The binding site on this bacterial J domain-containing protein mixes two kinds of chemistry. Leucines and aromatic rings, spread over several helices, lie among polar and charged groups. A binder has to cover the nonpolar surface without leaving a buried charge or hydrogen-bonding group short of a partner.

Target sequence: MNSAEPTANPLLAPLLALLRQASGSYKVHELLAELRRQELIPPLPGDEQQQLFRLNFLIMNALYQLQAELHDEGWWLLISTLDIRLEPLAPRNTASALAQGEALRSYYLDWQVFWQTDREEVEALLGSFWRACERDEHRAEALTLFALPTGAGPDAIRRRWRELALQHHPDRGGDADTFIRLRWAWEHLKTAK

Starting design, a 63-residue minibinder with two helices: MTLEEIEKLFEKAEKLMKEYMKKPPEENPEDFIKAENEFGAVLLELNELIEEFEKKEREEKER

All structures, and the effects of every change, are inferred from computer predictions rather than measured. A script chooses the changes, and each mutant is built from and compared with the working design, the best one up to that point. Changed positions belong to the binder, and the partners they contact belong to the target.

## Mutant 1

With Pro25→Gln, Asn37→Tyr and Glu51→Trp, predicted affinity goes down. The mutant cannot be placed reliably on the target, so only the old contacts offer clues. Pro25, in the binder's loop, rests against target Gln100, and Glu51 only grazes Ala33. Asn37, in helix 2, hydrogen-bonds to target Tyr107 and Tyr108 and lies against Leu125. A tyrosine may be too bulky to reproduce those bonds, though any of the changes could contribute. The starting design is kept.

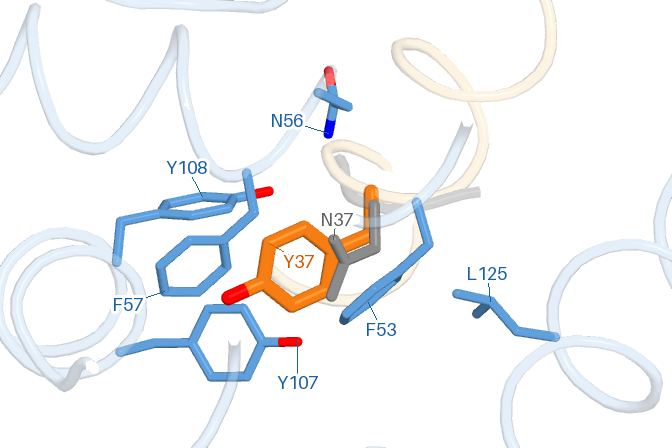
Asn37→Tyr, laid onto the earlier design's pose, near target Tyr107, Tyr108 and Leu125, with the old side chain gray, the new one orange and target residues blue. The close-ups each come from a single predicted structure, whose polar contacts are dashed; the text goes by what most predictions agree on, which may be fewer bonds.

## Mutant 2

Our model suggests that Ile33→Val, Glu45→Gln and Glu48→Gln together hinder recognition of the target. Again the bound position is uncertain. In the working design, Ile33 sits against target Ala103, Leu104 and Tyr107, Glu45 against Leu52 and Trp130, and Glu48 forms a salt bridge with Arg36. Valine offers less nonpolar surface and glutamine cannot form an ion pair, so either loss might matter. The changes are dropped.

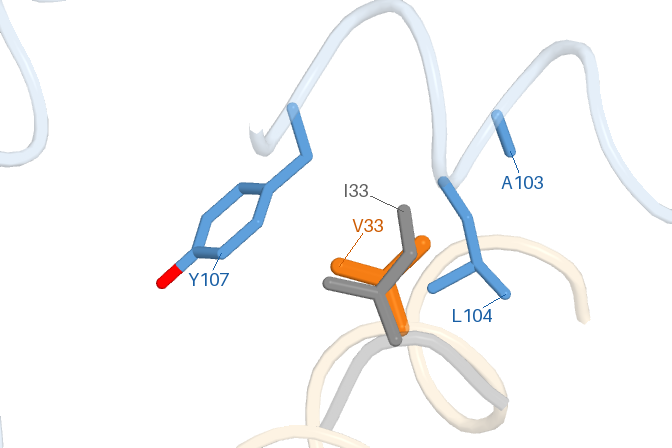
Ile33→Val beside target Ala103, Leu104 and Tyr107.

## Mutant 3

The interaction between the target and the Glu36→Val, Glu38→Asp mutant is predicted to suffer badly. No dependable binding geometry emerges. Glu36 originally hydrogen-bonds to target Thr81, including its backbone, which a valine side chain cannot do. Glu38 lies along Leu125 and Phe129 and bonds to Ser128 and the Phe129 backbone. The shorter aspartate may fall short of those partners and hold its charge near nonpolar surface. Neither change is kept.

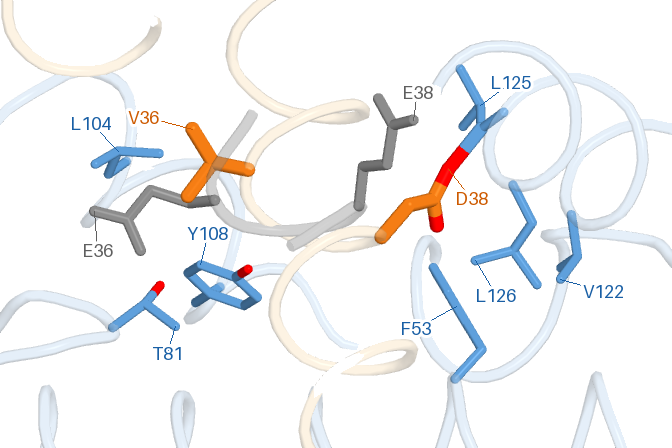
Glu36→Val and Glu38→Asp with target Thr81, Leu104, Tyr108 and Leu125.

## Mutant 4

For Lys34→Arg with Ala41→Ile, predicted affinity rises sharply. Ala41, midway along helix 2, touches only target Leu126, whereas isoleucine also reaches Phe53. Arg34 has less contact with Leu125 than the lysine had, and binder Leu44 loses touch with Leu55. The likeliest explanation is that isoleucine fills a hydrophobic space that alanine leaves open, although the changes are not tested separately. This mutant becomes the working design.

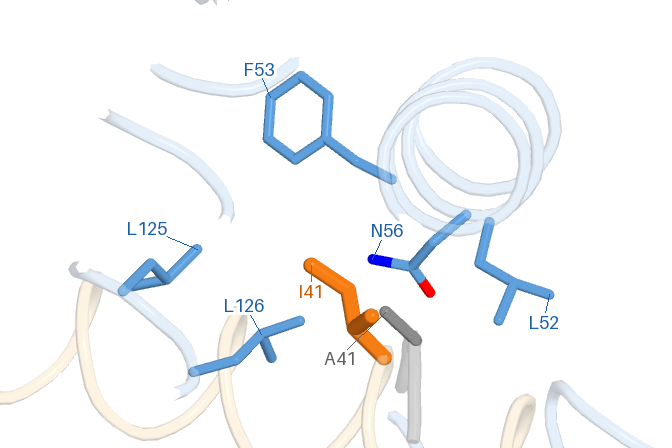
Ala41→Ile among target Leu52, Phe53, Asn56 and Leu126.

## Mutant 5

Our model suggests that the combination of Phe10→Arg, Glu36→Gln and Glu38→Leu has little effect on recognition. Arg10 gives up the phenylalanine's contact with target His29. Gln36 keeps a hydrogen bond to Thr81 and adds contact with Tyr108, but loses the bond to the Thr81 backbone. Leu38 still covers Leu125 and Phe129 without a hydrogen bond, and binder Asn37 gains one to Tyr108. Gains and losses may cancel, and the working design stays as it is.

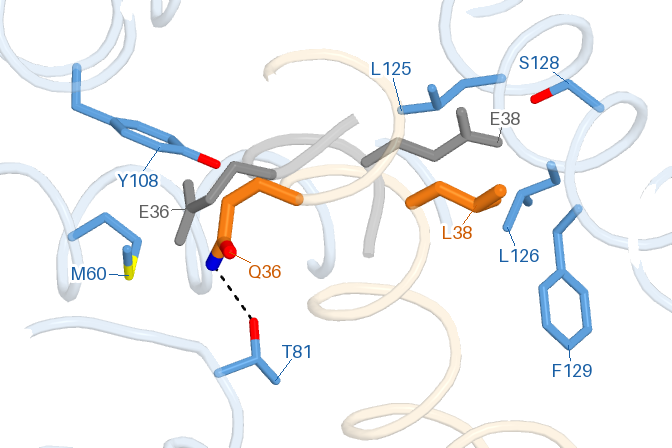
Glu36→Gln and Glu38→Leu near target Thr81, Tyr108, Leu125 and Phe129.

## Mutant 6

The interaction with the Lys12→Tyr, Glu38→Gln, Leu44→Met mutant is expected to benefit. In helix 1, Tyr12 stays against target Cys133 and replaces a salt bridge to Asp136 with a hydrogen bond. Gln38 remains on Leu125 and Phe129, trading a bond to the Phe129 backbone for bonds to Ser128 and the Leu125 backbone. Unlike glutamate, its neutral amide can donate a hydrogen to a backbone carbonyl.

Met44 meets the same target residues as leucine did, Val28, His29, Leu32 and Asn56, perhaps fitting more easily with its flexible chain. Binder Ile41 also gains contact with Leu52. The credit cannot be divided, and all three changes are carried forward.

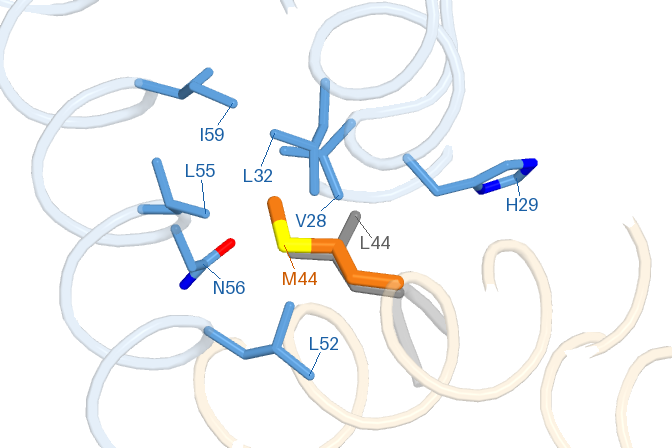
Leu44→Met among target Val28, His29, Leu32 and Asn56.

## Mutant 7

With Leu43→Phe and Leu46→Glu, predicted affinity falls steeply. Phe43 makes fuller contact with target His29, Thr81 and Leu82, which leucine only brushes. Glu46 stays against Trp130, but puts a carboxylate where a hydrocarbon covered the ring, probably at a cost in lost hydration. The larger Phe43 may also shift the helix, since binder Met44 gains Leu55 while Ile41 loses Asn56. Both changes are discarded.

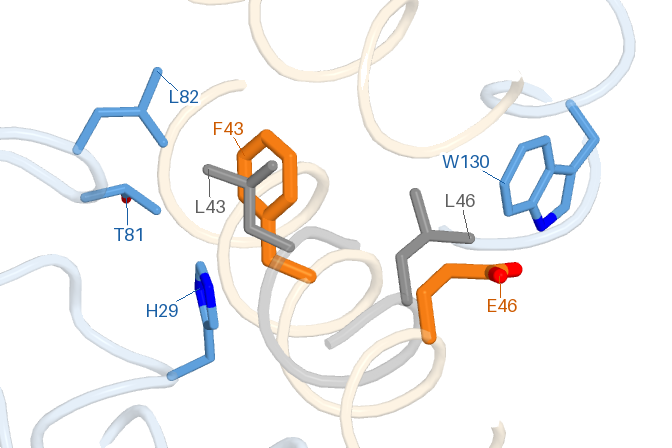
Leu43→Phe and Leu46→Glu with target His29, Thr81, Leu82 and Trp130.

## Mutant 8

Our model suggests that Glu5→Arg, Glu36→Ala and Met44→Phe jointly hinder recognition. Arg5 creates a salt bridge to target Glu137 from a previously unengaged position, and Phe44 adds Leu52 and Leu55 to methionine's contacts. Ala36, however, loses the hydrogen bonds to Thr81 and retains only glancing contacts, while binder Ile41 loses Asn56. The missing bonds, a poor fit of the rigid ring, or both may outweigh the additions. The working design is retained.

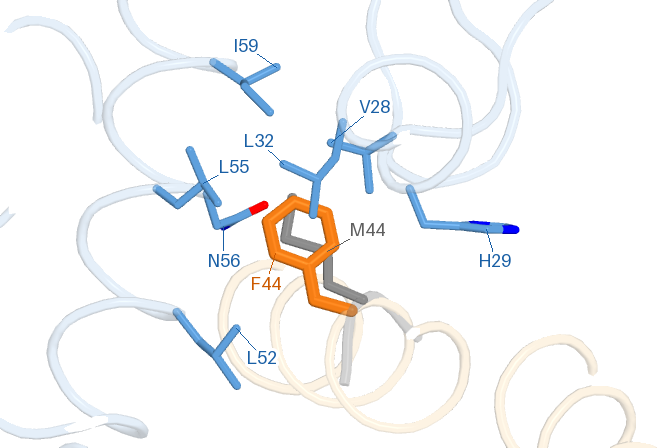
Met44→Phe with target Val28, His29, Leu32, Leu52 and Leu55.

## Mutant 9

The target's interaction with the Val42→Ala, Glu48→Lys, Glu51→Arg mutant is predicted to suffer greatly. Ala42 still meets target Phe129, with less surface to offer. Binder Lys48 loses the salt bridge to Arg36 and pairs instead with the target's own Glu48. Arg51, like the glutamate before it, scarcely reaches Ala33. Turning two acids into bases near target Arg36 is plausibly unfavorable, and thinner cover on Phe129 may add to the cost. None of the changes is adopted.

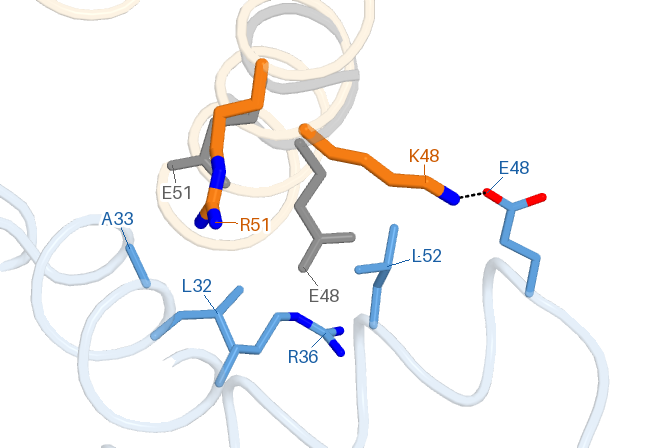
Glu48→Lys and Glu51→Arg near target Ala33, Arg36 and Glu48.

## Mutant 10

For Lys22→Ala, Phe39→Leu and Gly40→Ala, predicted affinity goes up. Position 22 makes no lasting contact with either side chain. Leu39 lies against target Phe129 as phenylalanine did, and Ala40 only skims Asn56 and Thr81. Elsewhere, binder Tyr12 gains Phe129, and Glu36 exchanges its bond to the Thr81 backbone for contact and a hydrogen bond with Tyr108.

The contacts at the changed positions explain little. Alanine favors a helix more than glycine does and may steady helix 2, while the smaller Leu39 may leave room for Tyr12. This mutant becomes the working design.

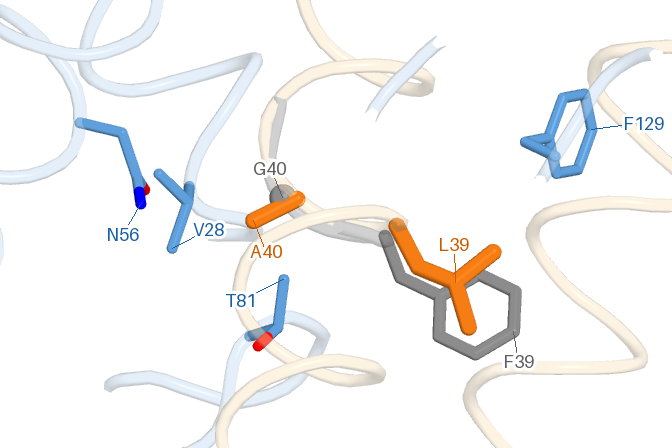
Phe39→Leu and Gly40→Ala with target Val28, Asn56, Thr81 and Phe129.

## Mutant 11

Our model suggests that pairing Leu16→Ala with Met44→Phe hinders recognition. Position 16 loses only a marginal contact with target Phe129. Phe44 keeps His29 and Leu32 but loses Val28 and Asn56, and binder Glu48 sits less closely against Arg36. The ring may seat poorly, though removing Leu16 could also loosen the binder's own core. The changes are not kept.

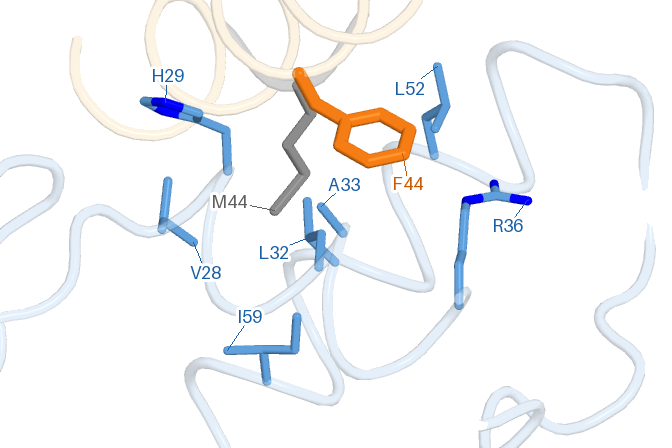
Met44→Phe near target Val28, His29, Leu32 and Arg36.

## Mutant 12

The interaction with the Gln38→Leu, Met44→Phe mutant is expected to suffer severely. Leu38 adds contact with target Leu126 but forfeits the hydrogen bonds to Ser128 and the Leu125 backbone. Phe44 keeps methionine's partners and adds Leu52, while binder Asn37 loses Leu125 and gains a bond to Tyr108. Leu38 was tolerated in mutant 5, where it replaced glutamate alongside different changes. The cost here may therefore come from losing glutamine's particular bonds, from Phe44, or from the combination. The working design stands.

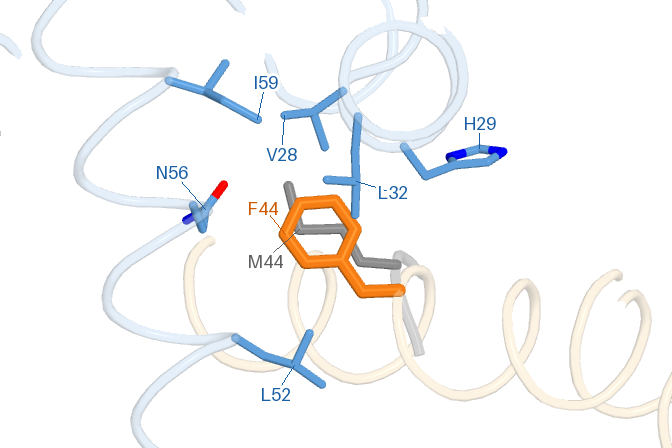
Met44→Phe with target Val28, His29, Leu32, Leu52 and Asn56.

## Mutant 13

With Met1→Ser, Gln38→Leu and Met44→Phe, predicted affinity drops sharply. Position 1 stays clear of the target, and the outcome resembles mutant 12, which points to the shared pair of changes. Leu38 again lacks glutamine's hydrogen bonds, and Phe44 again reaches target Leu52. Further along helix 2, Ile33 loses Ala103, Glu36 loses Leu104 and Asn37 loses Leu125, suggesting that this end sits less snugly. All three changes are dropped.

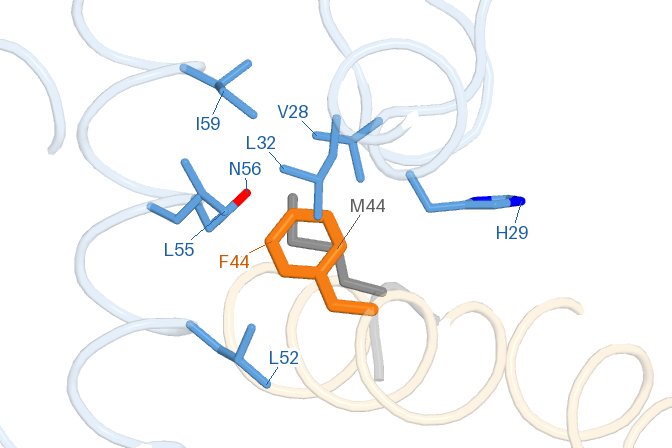
Met44→Phe beside target Val28, His29, Leu32 and Leu52.

## Mutant 14

Our model suggests that Phe10→Glu, Met44→Phe and Asn47→Asp together hinder recognition. Glu10 abandons target His29, while Asp47 adds a hydrogen bond to it. Phe44 extends to Leu52, but binder Asn37 loses Leu125 and Glu48 lies less closely on Arg36. Phe44 has now accompanied a predicted loss in varied settings, usually while touching more of the target. Its shape may be unsuitable, although it is never changed alone. The working design is unchanged.

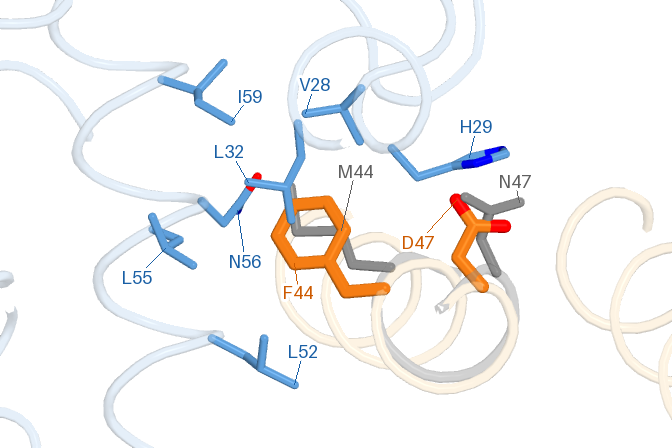
Met44→Phe and Asn47→Asp near target His29, Leu32, Leu52 and Asn56.

## Mutant 15

The interaction with the Glu14→Asp, Phe32→His, Glu36→Gln mutant is predicted to suffer. Asp14 preserves the salt bridge to target Lys27. The smaller, more polar His32 keeps only slight contact with Leu104. Gln36 still bonds to Thr81 but loses Leu104 and Tyr108, although binder Asn37 picks up a bond to Tyr108. Because Gln36 was tolerated in mutant 5, the cause may be the combined uncovering of Leu104. These changes are discarded.

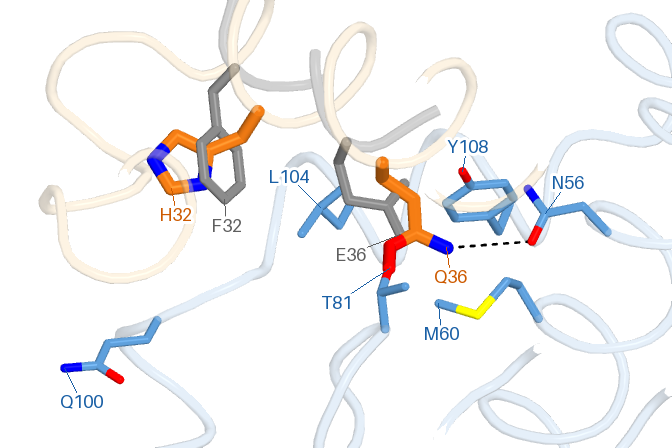
Phe32→His and Glu36→Gln with target Thr81, Gln100, Leu104 and Tyr108.

## The final design

Mutant 10 is the best overall, with a confidently modelled interface and a large predicted improvement over the start. It carries Lys12→Tyr, Lys22→Ala, Lys34→Arg, Glu38→Gln, Phe39→Leu, Gly40→Ala, Ala41→Ile and Leu44→Met.

Final sequence: MTLEEIEKLFEYAEKLMKEYMAKPPEENPEDFIRAENQLAIVLMELNELIEEFEKKEREEKER

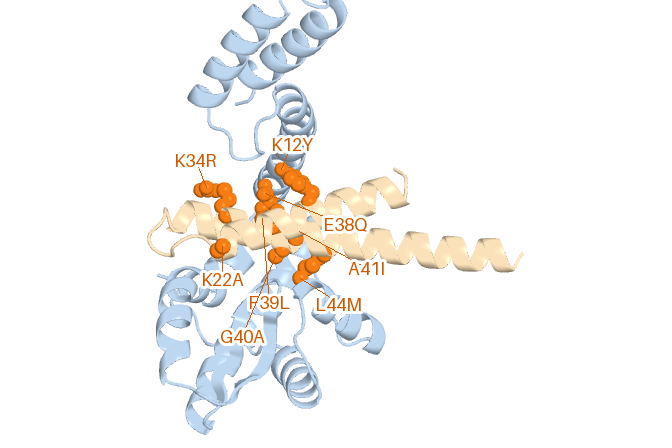
The final complex, with the target pale blue, the binder pale orange and side chains that differ from the start shown as orange spheres.

## What the target wants

Helix 2 carries most of the interface, and the predictions favor aliphatic side chains at its center. These are Ile41 against target Leu52, Phe53 and Leu126, flexible Met44 against Val28, His29 and Leu32, and Leu39 and Val42 against Phe129, with small, helix-favoring Ala40 among them. On either side, they favor nonpolar cover from Phe32 and Ile33 over target Leu104 and from Leu46 over Trp130. Helix 1 adds Tyr12 at target Phe129, Cys133 and Asp136.

The favored polar groups each have a partner on the target: Glu36 with Thr81 and Tyr108, Asn37 with Tyr107, Gln38 with Ser128 and the Leu125 backbone, Glu14 with Lys27, and Glu48 with Arg36.

Since every mutant combines changes, each preference remains an inference. The predictions argue against aromatic bulk at binder positions 37, 43 and 44, a charge at 46, loss of the acid at 48, and side chains at 36 that cannot hydrogen-bond. They also give no reason to add contacts for their own sake, as several mutants that gain them are predicted to bind more weakly.